# Side-chain choices for a minibinder against a ParE-like toxin

The surface this binder covers is a stretch of beta sheet and its flanking helices. It offers nonpolar patches, an exposed strand edge and a rim of charged side chains. It belongs to a ParE-like toxin domain-containing protein from a bacterial type II toxin-antitoxin system.

Target sequence: MTRIAEVIQAPVFEKQKKKLHKQDIKNLDTAVRTIINNPVAGDMKKGDLQGIRVYKYKSNDRQILLAYKVSDSTLFLYAFGSHENFYRDLKKYLQK

The 63-residue binder meets this surface mainly through its first and third helices and an extended tail.

Starting binder: EELAYFIVRQIARHYAGDPEFRRLLRRFRRAGPDTLADAFRAILEFVERSGKWKRWRYLEELQ

The two are predicted to dock like this:
Amino acid sequence: MTRIAEVIQAPVFEKQKKKLHKQDIKNLDTAVRTIINNPVAGDMKKGDLQGIRVYKYKSNDRQILLAYKVSDSTLFLYAFGSHENFYRDLKKYLQK
Amino acid sequence: EELAYFIVRQIARHYAGDPEFRRLLRRFRRAGPDTLADAFRAILEFVERSGKWKRWRYLEELQ
């Protein structure tokens, strides 16, 4: 098990975070701490995702998906979004 | 596969105006089952080298 020594966020992740209300930021912070303490908490999607894991957590009665990767003791935070918007956008995207 | 499209869509909101990103996005959209992982990895590598990743500040560090 790799202990996390550094946590960095992608520019897109930071931009999404800046749009959150304070309570949602607190919930996101809790989710990141959970991942730090257990980096395998998120589901690893086999095949196409090259080590990306997704952690699901609840915030304000919404399910949030947080995409992250761990490499060399560094936690890379890529993006997050609500579960409902995820499926809606995915269906629209795949139907093309 | 479904998660890959979600992640790429979020990234695209940030990089949609970048010519190199648009080329990588077209590659990703055209990818078949055998090439999707490589196309996705190319996008992740672009993000990793093109933006400035910033250290995450915990809420506790603000107290």
């Amino acid at each position: 098990m790799t202990r996390i020594a550094e946590v960095i966020q992608a520019p897109v992740f930071e931009k999404q975070k800046k749009k959150l209300h304070k309570q949602d930021i607190k919930n996101l912070d809790t989710a990141v701490r959970t991942i730090i303490n257990n980096p395998v908490a998120g589901d690893m999607k086999k095949g196409d995702l090259q080590g990306i894991r997704v952690y699901k957590y609840k915030s304000n009665d919404r399910q949030i998906l947080l995409a992250y990767k761990v490499s060399d003791s560094t936690l890379f935070l890529y993006a997050f979004g609500s579960h409902e918007n995820f499926y809606r956008d995915l269906k629209k995207y795949l139907q093309k | 596969e479904e998660l890959a499209y979600f992640i790429v869509r979020q990234i695209a909101r940030h990089y949609a105006g970048d010519p190199e990103f648009r080329r990588l996005l077209r590659r990703f959209r055209r990818a078949g089952p055998d090439t999707l992982a490589d196309a996705f990895r190319a996008i992740l590598e672009f993000v990793e080298r093109s933006g400035k990743w910033k250290r995450w500040r915990y809420l506790e560090e603000l107290q």

All structures and binding outcomes here are computed predictions, not measurements. Each variant is built on the running best, initially the starting design, and compared with it. Changed residues always belong to the binder, and their partners are labelled as target residues.

## Y5->D, I11->G, L44->V and L59->I

In helix 1, Y5 rests on target L90, Y93 and L94, and I11 grazes target V12. L44 in helix 3 meets target I52 and Y78, while L59 in the tail contacts target K26 and D29.

The variant is predicted to be damaging and is dropped. No reliable binding arrangement emerges, so contacts cannot explain the result. Lost nonpolar surface and a helix-weakening glycine are plausible causes.

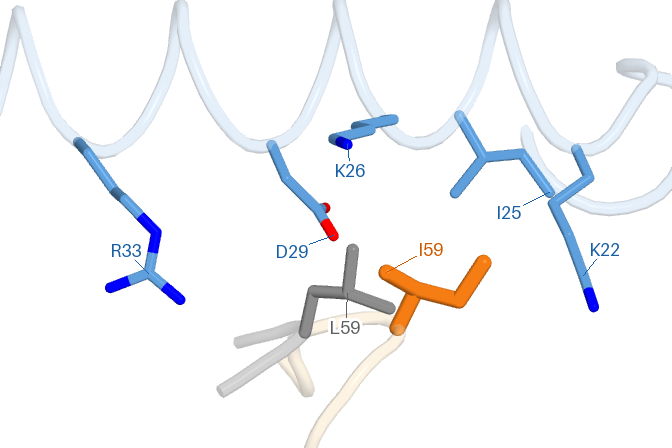
L59->I near target K22, I25, K26 and D29, with the old side chain gray, the new one orange and target residues blue. Throughout, dashed lines are the polar contacts of just the one model drawn; the discussion ignores those that don't recur across predictions.

## I11->H, W53->N, Y58->D and L59->A

I11 lies at the edge of target V12. In the tail, W53 covers target I8, Q9, A10, F76 and Y78, Y58 leans on target R33, and L59 meets target K26 and D29.

Together the changes are predicted to be neutral, and none is kept. H11 hydrogen-bonds to the backbone of target Y78, and D58 pairs with target R33, though close to the target's like-charged D29. N53 covers less surface and A59 loses steady contact, so gains may offset losses.

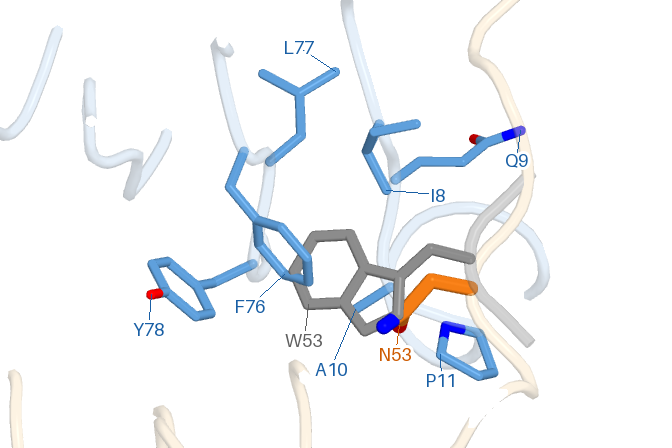
W53->N beside target I8, Q9, A10, F76 and Y78.

## L3->M

L3, early in helix 1, touches target K45 and V54. Methionine is predicted to be tolerated but is not adopted. It retains only target V54, suggesting that the other contact contributes little.

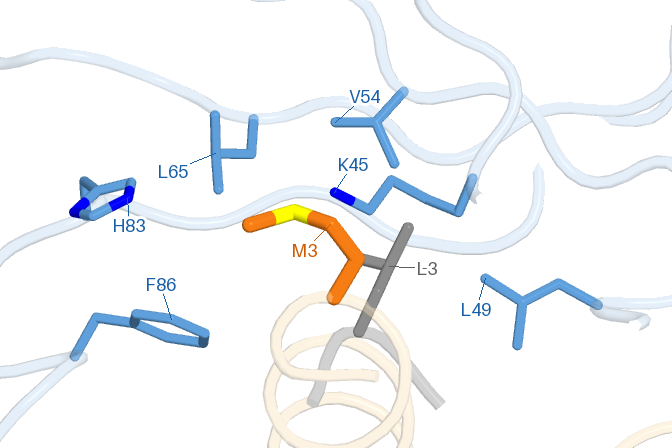
L3->M among target K45, V54, L65 and H83.

## R29->A

R29 in helix 2 only brushes target Y93. Shortening it is predicted to be neutral, and the starting design stands. A29 just reaches target L94, so the position appears peripheral.

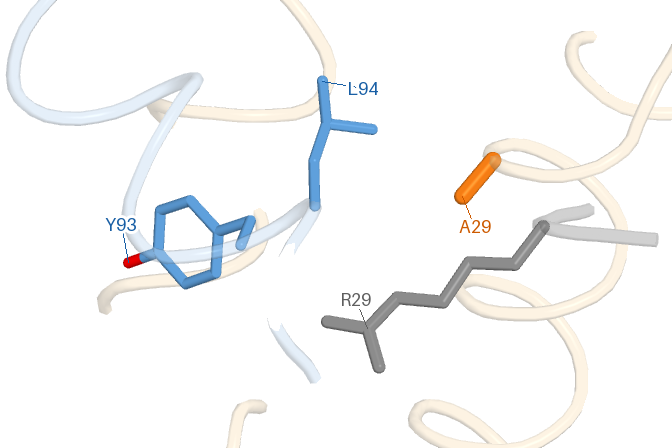
R29->A near target Y93 and L94.

## A37->W, W53->F, W56->Y and Y58->F

A37 in helix 3 touches target D48. W53 covers the patch around target I8 and F76, and Y58 meets target R33. W56, on the tail's short strand, pairs its backbone with target V7 and lodges among target F13, K17, L28, D29, V32 and L77.

This variant outperforms the start by a wide margin in silico, and all four changes are carried forward.

The binder shifts on the target. W37 spreads over target M44, K45, I52 and V54 and hydrogen-bonds to target D48. Y56 keeps the backbone pairing and adds hydrogen bonds to target K17 and D29. F53 holds the same patch, while F58 lies along target D29, V32 and R33. Greater burial at 37 and a hydroxyl suited to the polar rim around 56 may both help, but no change is isolated.

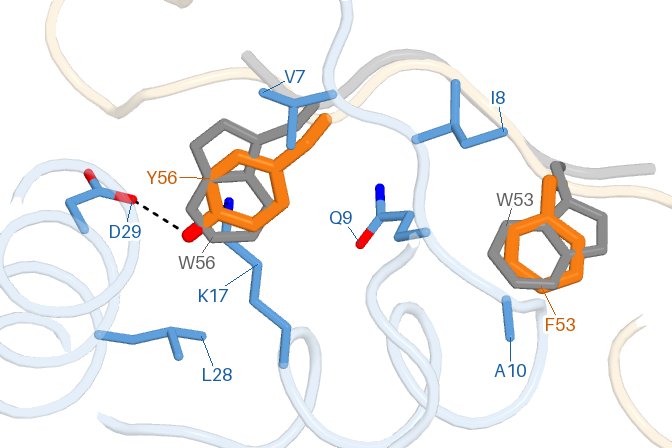
W56->Y and W53->F with target V7, I8, Q9, K17 and D29.

## A4->L

A4 in helix 1 has no steady target partner. Leucine is predicted to be beneficial and joins the running best. It only skims target V54, while binder L59 gains contact with target K22. These contacts explain little; better packing within the binder is one possibility.

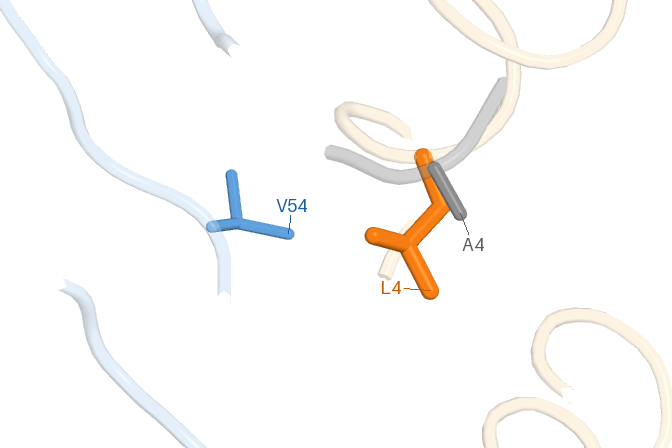
A4->L near target V54.

## F40->W and V47->L

Both positions are in helix 3, with F40 against target I52 and V54, and V47 against target Y78.

The pair is predicted to be strongly deleterious and is discarded. L47 keeps its partner, but W40 and binder I7 lose target V54, and binder F6 loses target S82 and H83. The extra bulk may keep helix 1 from seating well.

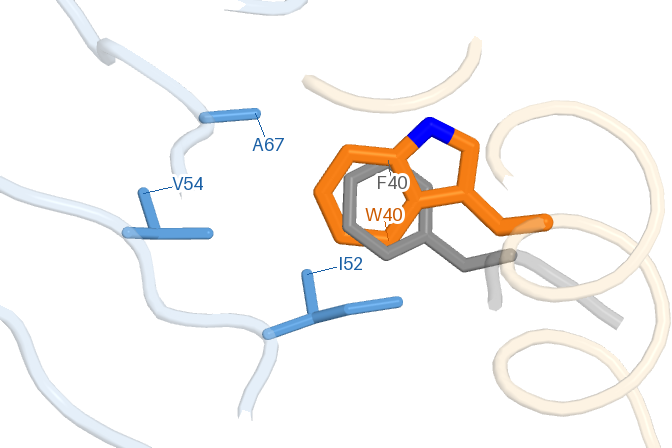
F40->W beside target I52, V54 and A67.

## E48->D

E48 in helix 3 forms a salt bridge with target K69 and a hydrogen bond with target Y78. The shorter acid is predicted to be tolerated, probably because it preserves both interactions. The running best keeps glutamate.

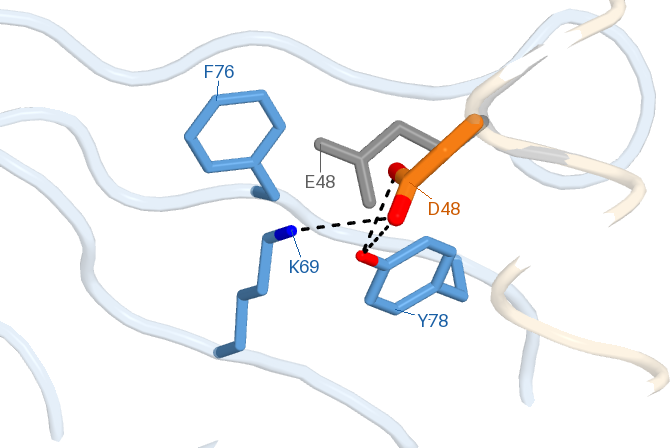
E48->D with target K69, F76 and Y78.

## F6->T and R13->Q

In helix 1, F6 covers target G81, S82, H83 and F86, while R13 sits near the similarly charged target K19.

These changes are predicted to be advantageous, and both are kept. T6 gives up only target F86, Q13 has no steady partner, and binder Q10 gains a hydrogen bond to target Q16. Relief of charge repulsion, an easier fit at 6, or both could be responsible.

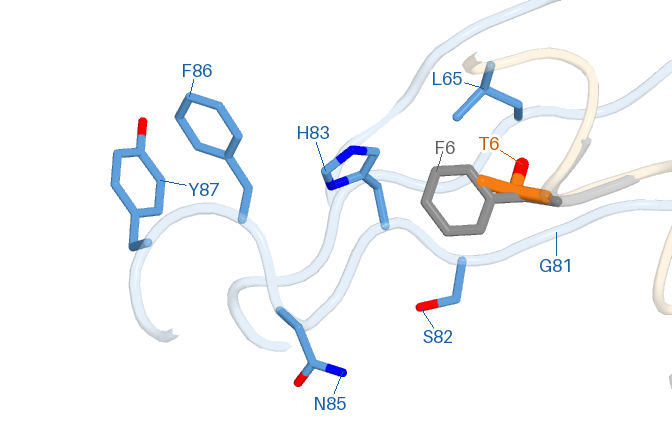
F6->T against target G81, S82, H83 and F86.

## T6->Y and L59->P

T6 lies against target G81, S82 and H83. L59 touches target I25 and K26, and its backbone hydrogen-bonds to target D29.

In silico, the variant underperforms the running best and is set aside. Y6 adds target L65, but P59 loses the hydrogen bond and leucine's packing partners, merely touching target D29. Proline's lack of a backbone NH is a likely cost, although the ring at 6 may also contribute.

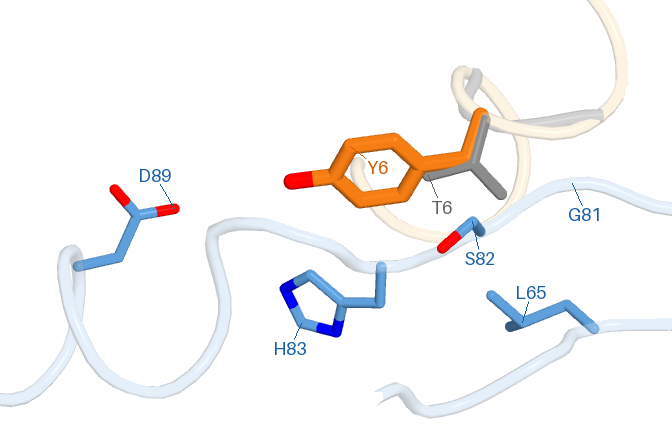
T6->Y with target L65, G81, S82 and H83.

## L4->I, R41->L, L44->F and E45->Q

L4 and E45 lightly touch target V54 and Q50, respectively. In helix 3, R41 forms a salt bridge with target D48, and L44 sits on target I52, A67 and Y78.

The combination is predicted to be highly damaging and is not kept. L41 trades the salt bridge for contact with target L49, F44 keeps leucine's partners, and I4 and Q45 make no steady contact. The missing charge pair and crowding at 44 are both plausible causes.

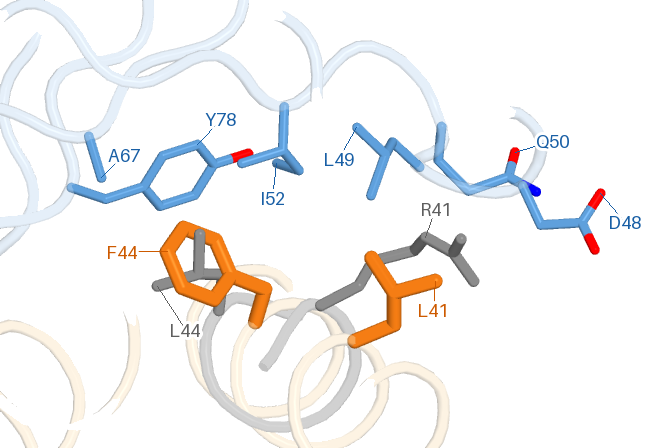
L44->F and R41->L near target D48, L49, I52, A67 and Y78.

## L44->Q and E45->G

L44 occupies the patch formed by target I52, A67 and Y78, while its neighbour E45 skirts target Q50.

This pair underperforms badly in silico, leaving the running best unchanged. Q44 loses target A67, and binder I7 loses target V54. A polar amide probably suits this nonpolar patch poorly, and glycine may loosen helix 3.

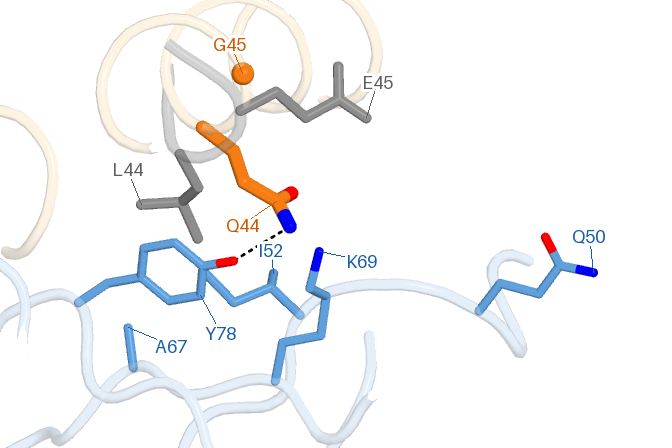
L44->Q and E45->G with target Q50, I52, A67 and Y78.

## H14->P, K52->A, F53->Y and F58->M

H14 in helix 1 rests on target P11 and V12, and loop residue K52 grazes target Q9 and P11. F53 covers target I8, Q9, A10, F76 and Y78, while F58 lines target D29, V32, R33 and I36.

The set is predicted to be severely deleterious and is rejected. P14 loses target P11, Y53 loses target Y78, and M58 loses target I36. Proline may distort helix 1, and the added hydroxyl may displace the ring at 53.

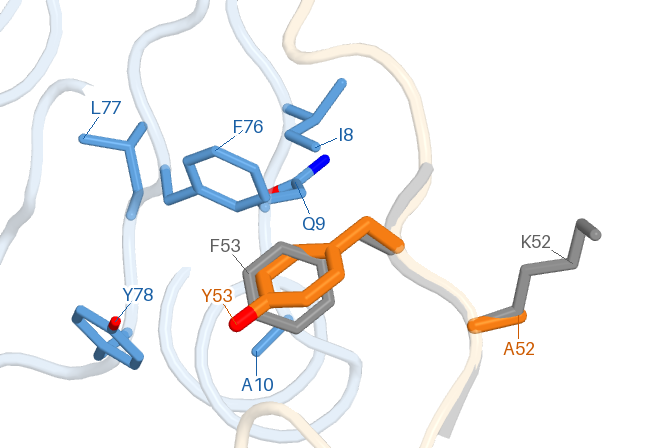
F53->Y and K52->A near target I8, Q9, F76 and Y78.

## L3->I

L3 now contacts target L65 and H83. Its isomer is predicted to be neutral, so leucine stays. I3 holds only target L65, which suggests that touching the histidine is dispensable here.

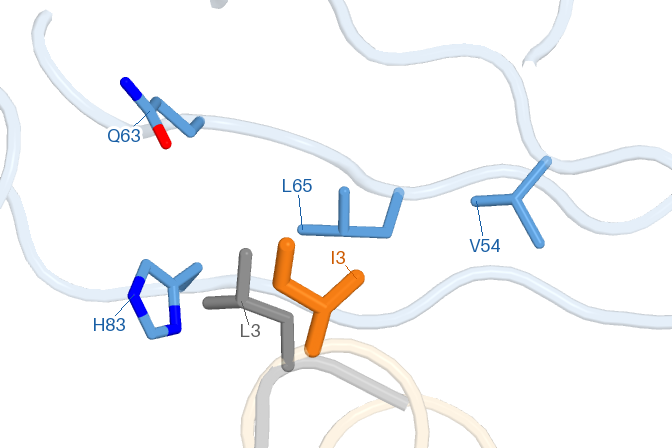
L3->I beside target V54, L65 and H83.

## L3->V, G51->A, F53->M and F58->N

L3 meets target L65 and H83, and loop residue G51 just reaches target P11. F53 spans the patch from target I8 to Y78, and F58 lies on the target helix bearing V32 and I36.

The variant underperforms by a large margin in silico and is dropped. A51 settles against target P11, but V3 loses target H83, M53 loses target Y78, and N58 has no steady contact. Weakening two nonpolar tail anchors together is a likely explanation.

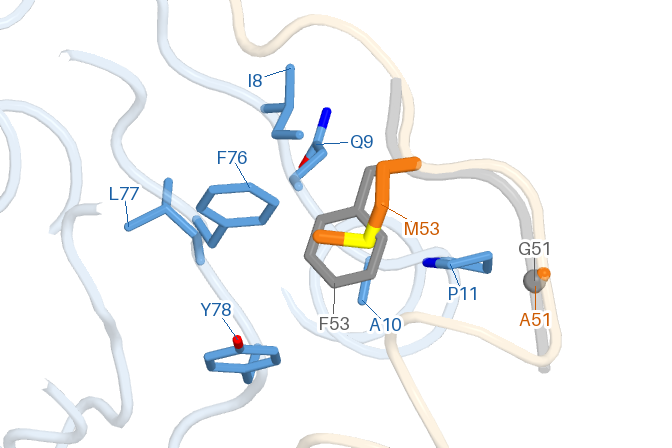
F53->M and G51->A with target I8, P11, F76 and Y78.

## I11->M, F53->W, K54->R and L59->V

I11 touches target A79, and F53 covers the patch around target I8 and F76. K54 pairs backbone to backbone with target Q9, and L59 contacts target I25, K26 and D29.

These changes are predicted to be very damaging, and none is retained. W53 adds target L77 and R54 forms a salt bridge with target E14, while V59 loses target K26. In helix 3, binder F40, L44 and E48 lose target I52, A67 and F76, respectively. The larger ring may disturb that helix, though its effect is not isolated.

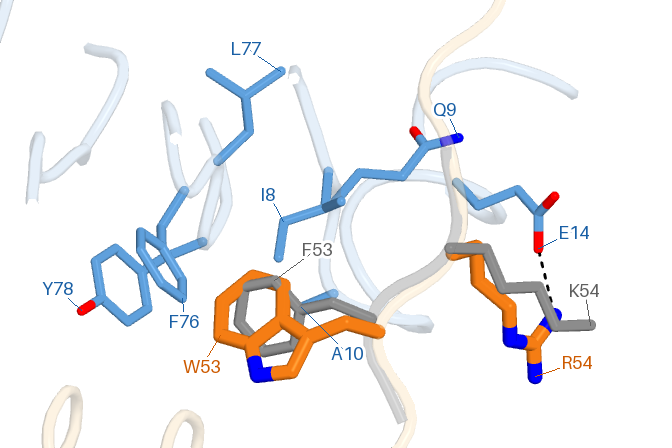
F53->W and K54->R near target Q9, E14, F76 and L77.

## L3->I and F58->M

L3 touches target L65 and H83, and F58 runs along target D29, V32, R33 and I36.

The pair is predicted to be tolerated, without replacing the running best. I3 again loses target H83, and M58 gives up only target I36. A flexible nonpolar chain apparently suffices at 58, which points to the other changes in the earlier variant containing F58->M.

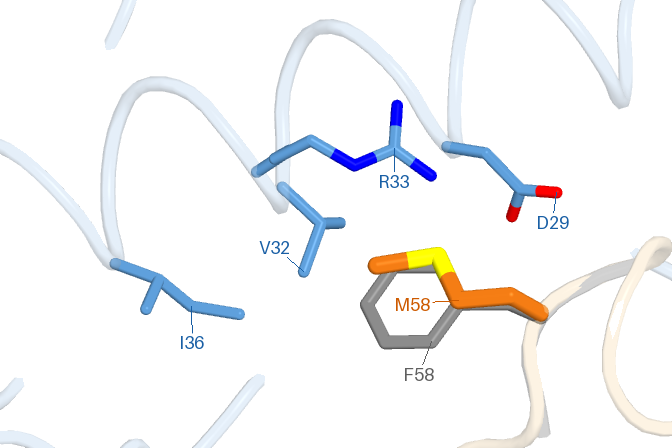
F58->M along target D29, V32, R33 and I36.

## L3->E, I11->L, F40->L and L44->M

In helix 1, L3 contacts target L65 and H83, and I11 meets target A79. In helix 3, F40 covers target I52 and V54, and L44 covers target I52, A67 and Y78.

The variant is predicted to be deleterious and is not adopted. E3 gains a salt bridge with target K56, L11 adds target V12, and M44 keeps the same partners. However, L40 scarcely reaches its patch, and binder Q10 and W37 lose their hydrogen bonds to the target. These losses may outweigh the new charge pair.

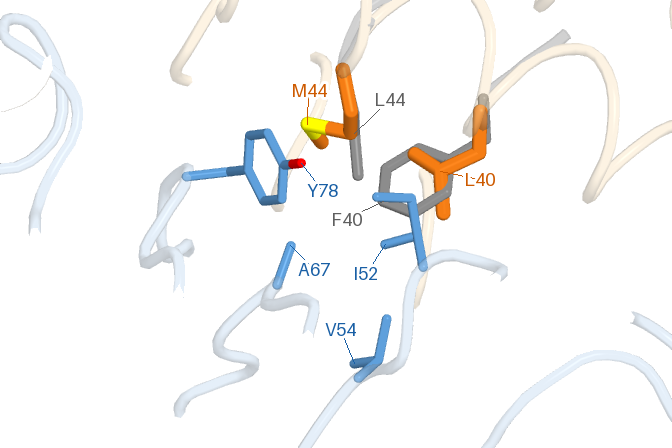
L44->M and F40->L with target I52, V54, A67 and Y78.

## The resulting design

The overall best carries A4->L, F6->T, R13->Q, A37->W, W53->F, W56->Y and Y58->F. It greatly outperforms the start in silico, and its interface is predicted with confidence.

Final binder: EELLYTIVRQIAQHYAGDPEFRRLLRRFRRAGPDTLWDAFRAILEFVERSGKFKRYRFLEELQ

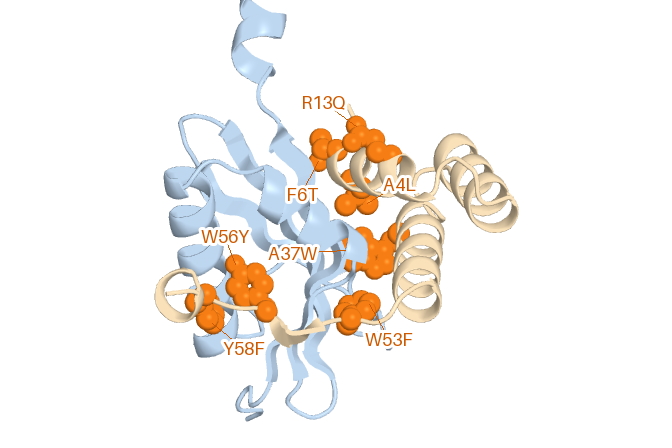
The final complex, with the target pale blue, the binder pale orange and side chains that differ from the start as orange spheres.

## What this target wants from a binder

The predictions favor closely fitted nonpolar side chains over target I52, V54, A67 and Y78, supplied by binder I7, W37, F40, L44 and V47. Around them, binder W37 and R41 engage target D48, and either acid at binder 48 pairs with target K69. In helix 1, the favored combination has leucine at 4, threonine at 6 and an uncharged residue at 13, with Q10 hydrogen-bonding to target Q16. Position 3 accepts similarly sized nonpolar chains.

In the tail, the favored design pairs the backbones of binder 54 and 56 with target Q9 and V7. It places phenylalanine at 53, a tyrosine at 56 that reaches target K17 and D29, phenylalanine or methionine at 58, and leucine at 59 with its backbone bonded to target D29.

The warnings come from combined changes, so they are less certain individually. The predictions argue against resizing binder F40, putting a polar or aromatic residue at 44, removing the charge at 41, replacing F53 in the final arrangement, and introducing proline or glycine into the contacting segments. They favor keeping the central packing intact over adding a salt bridge at the rim.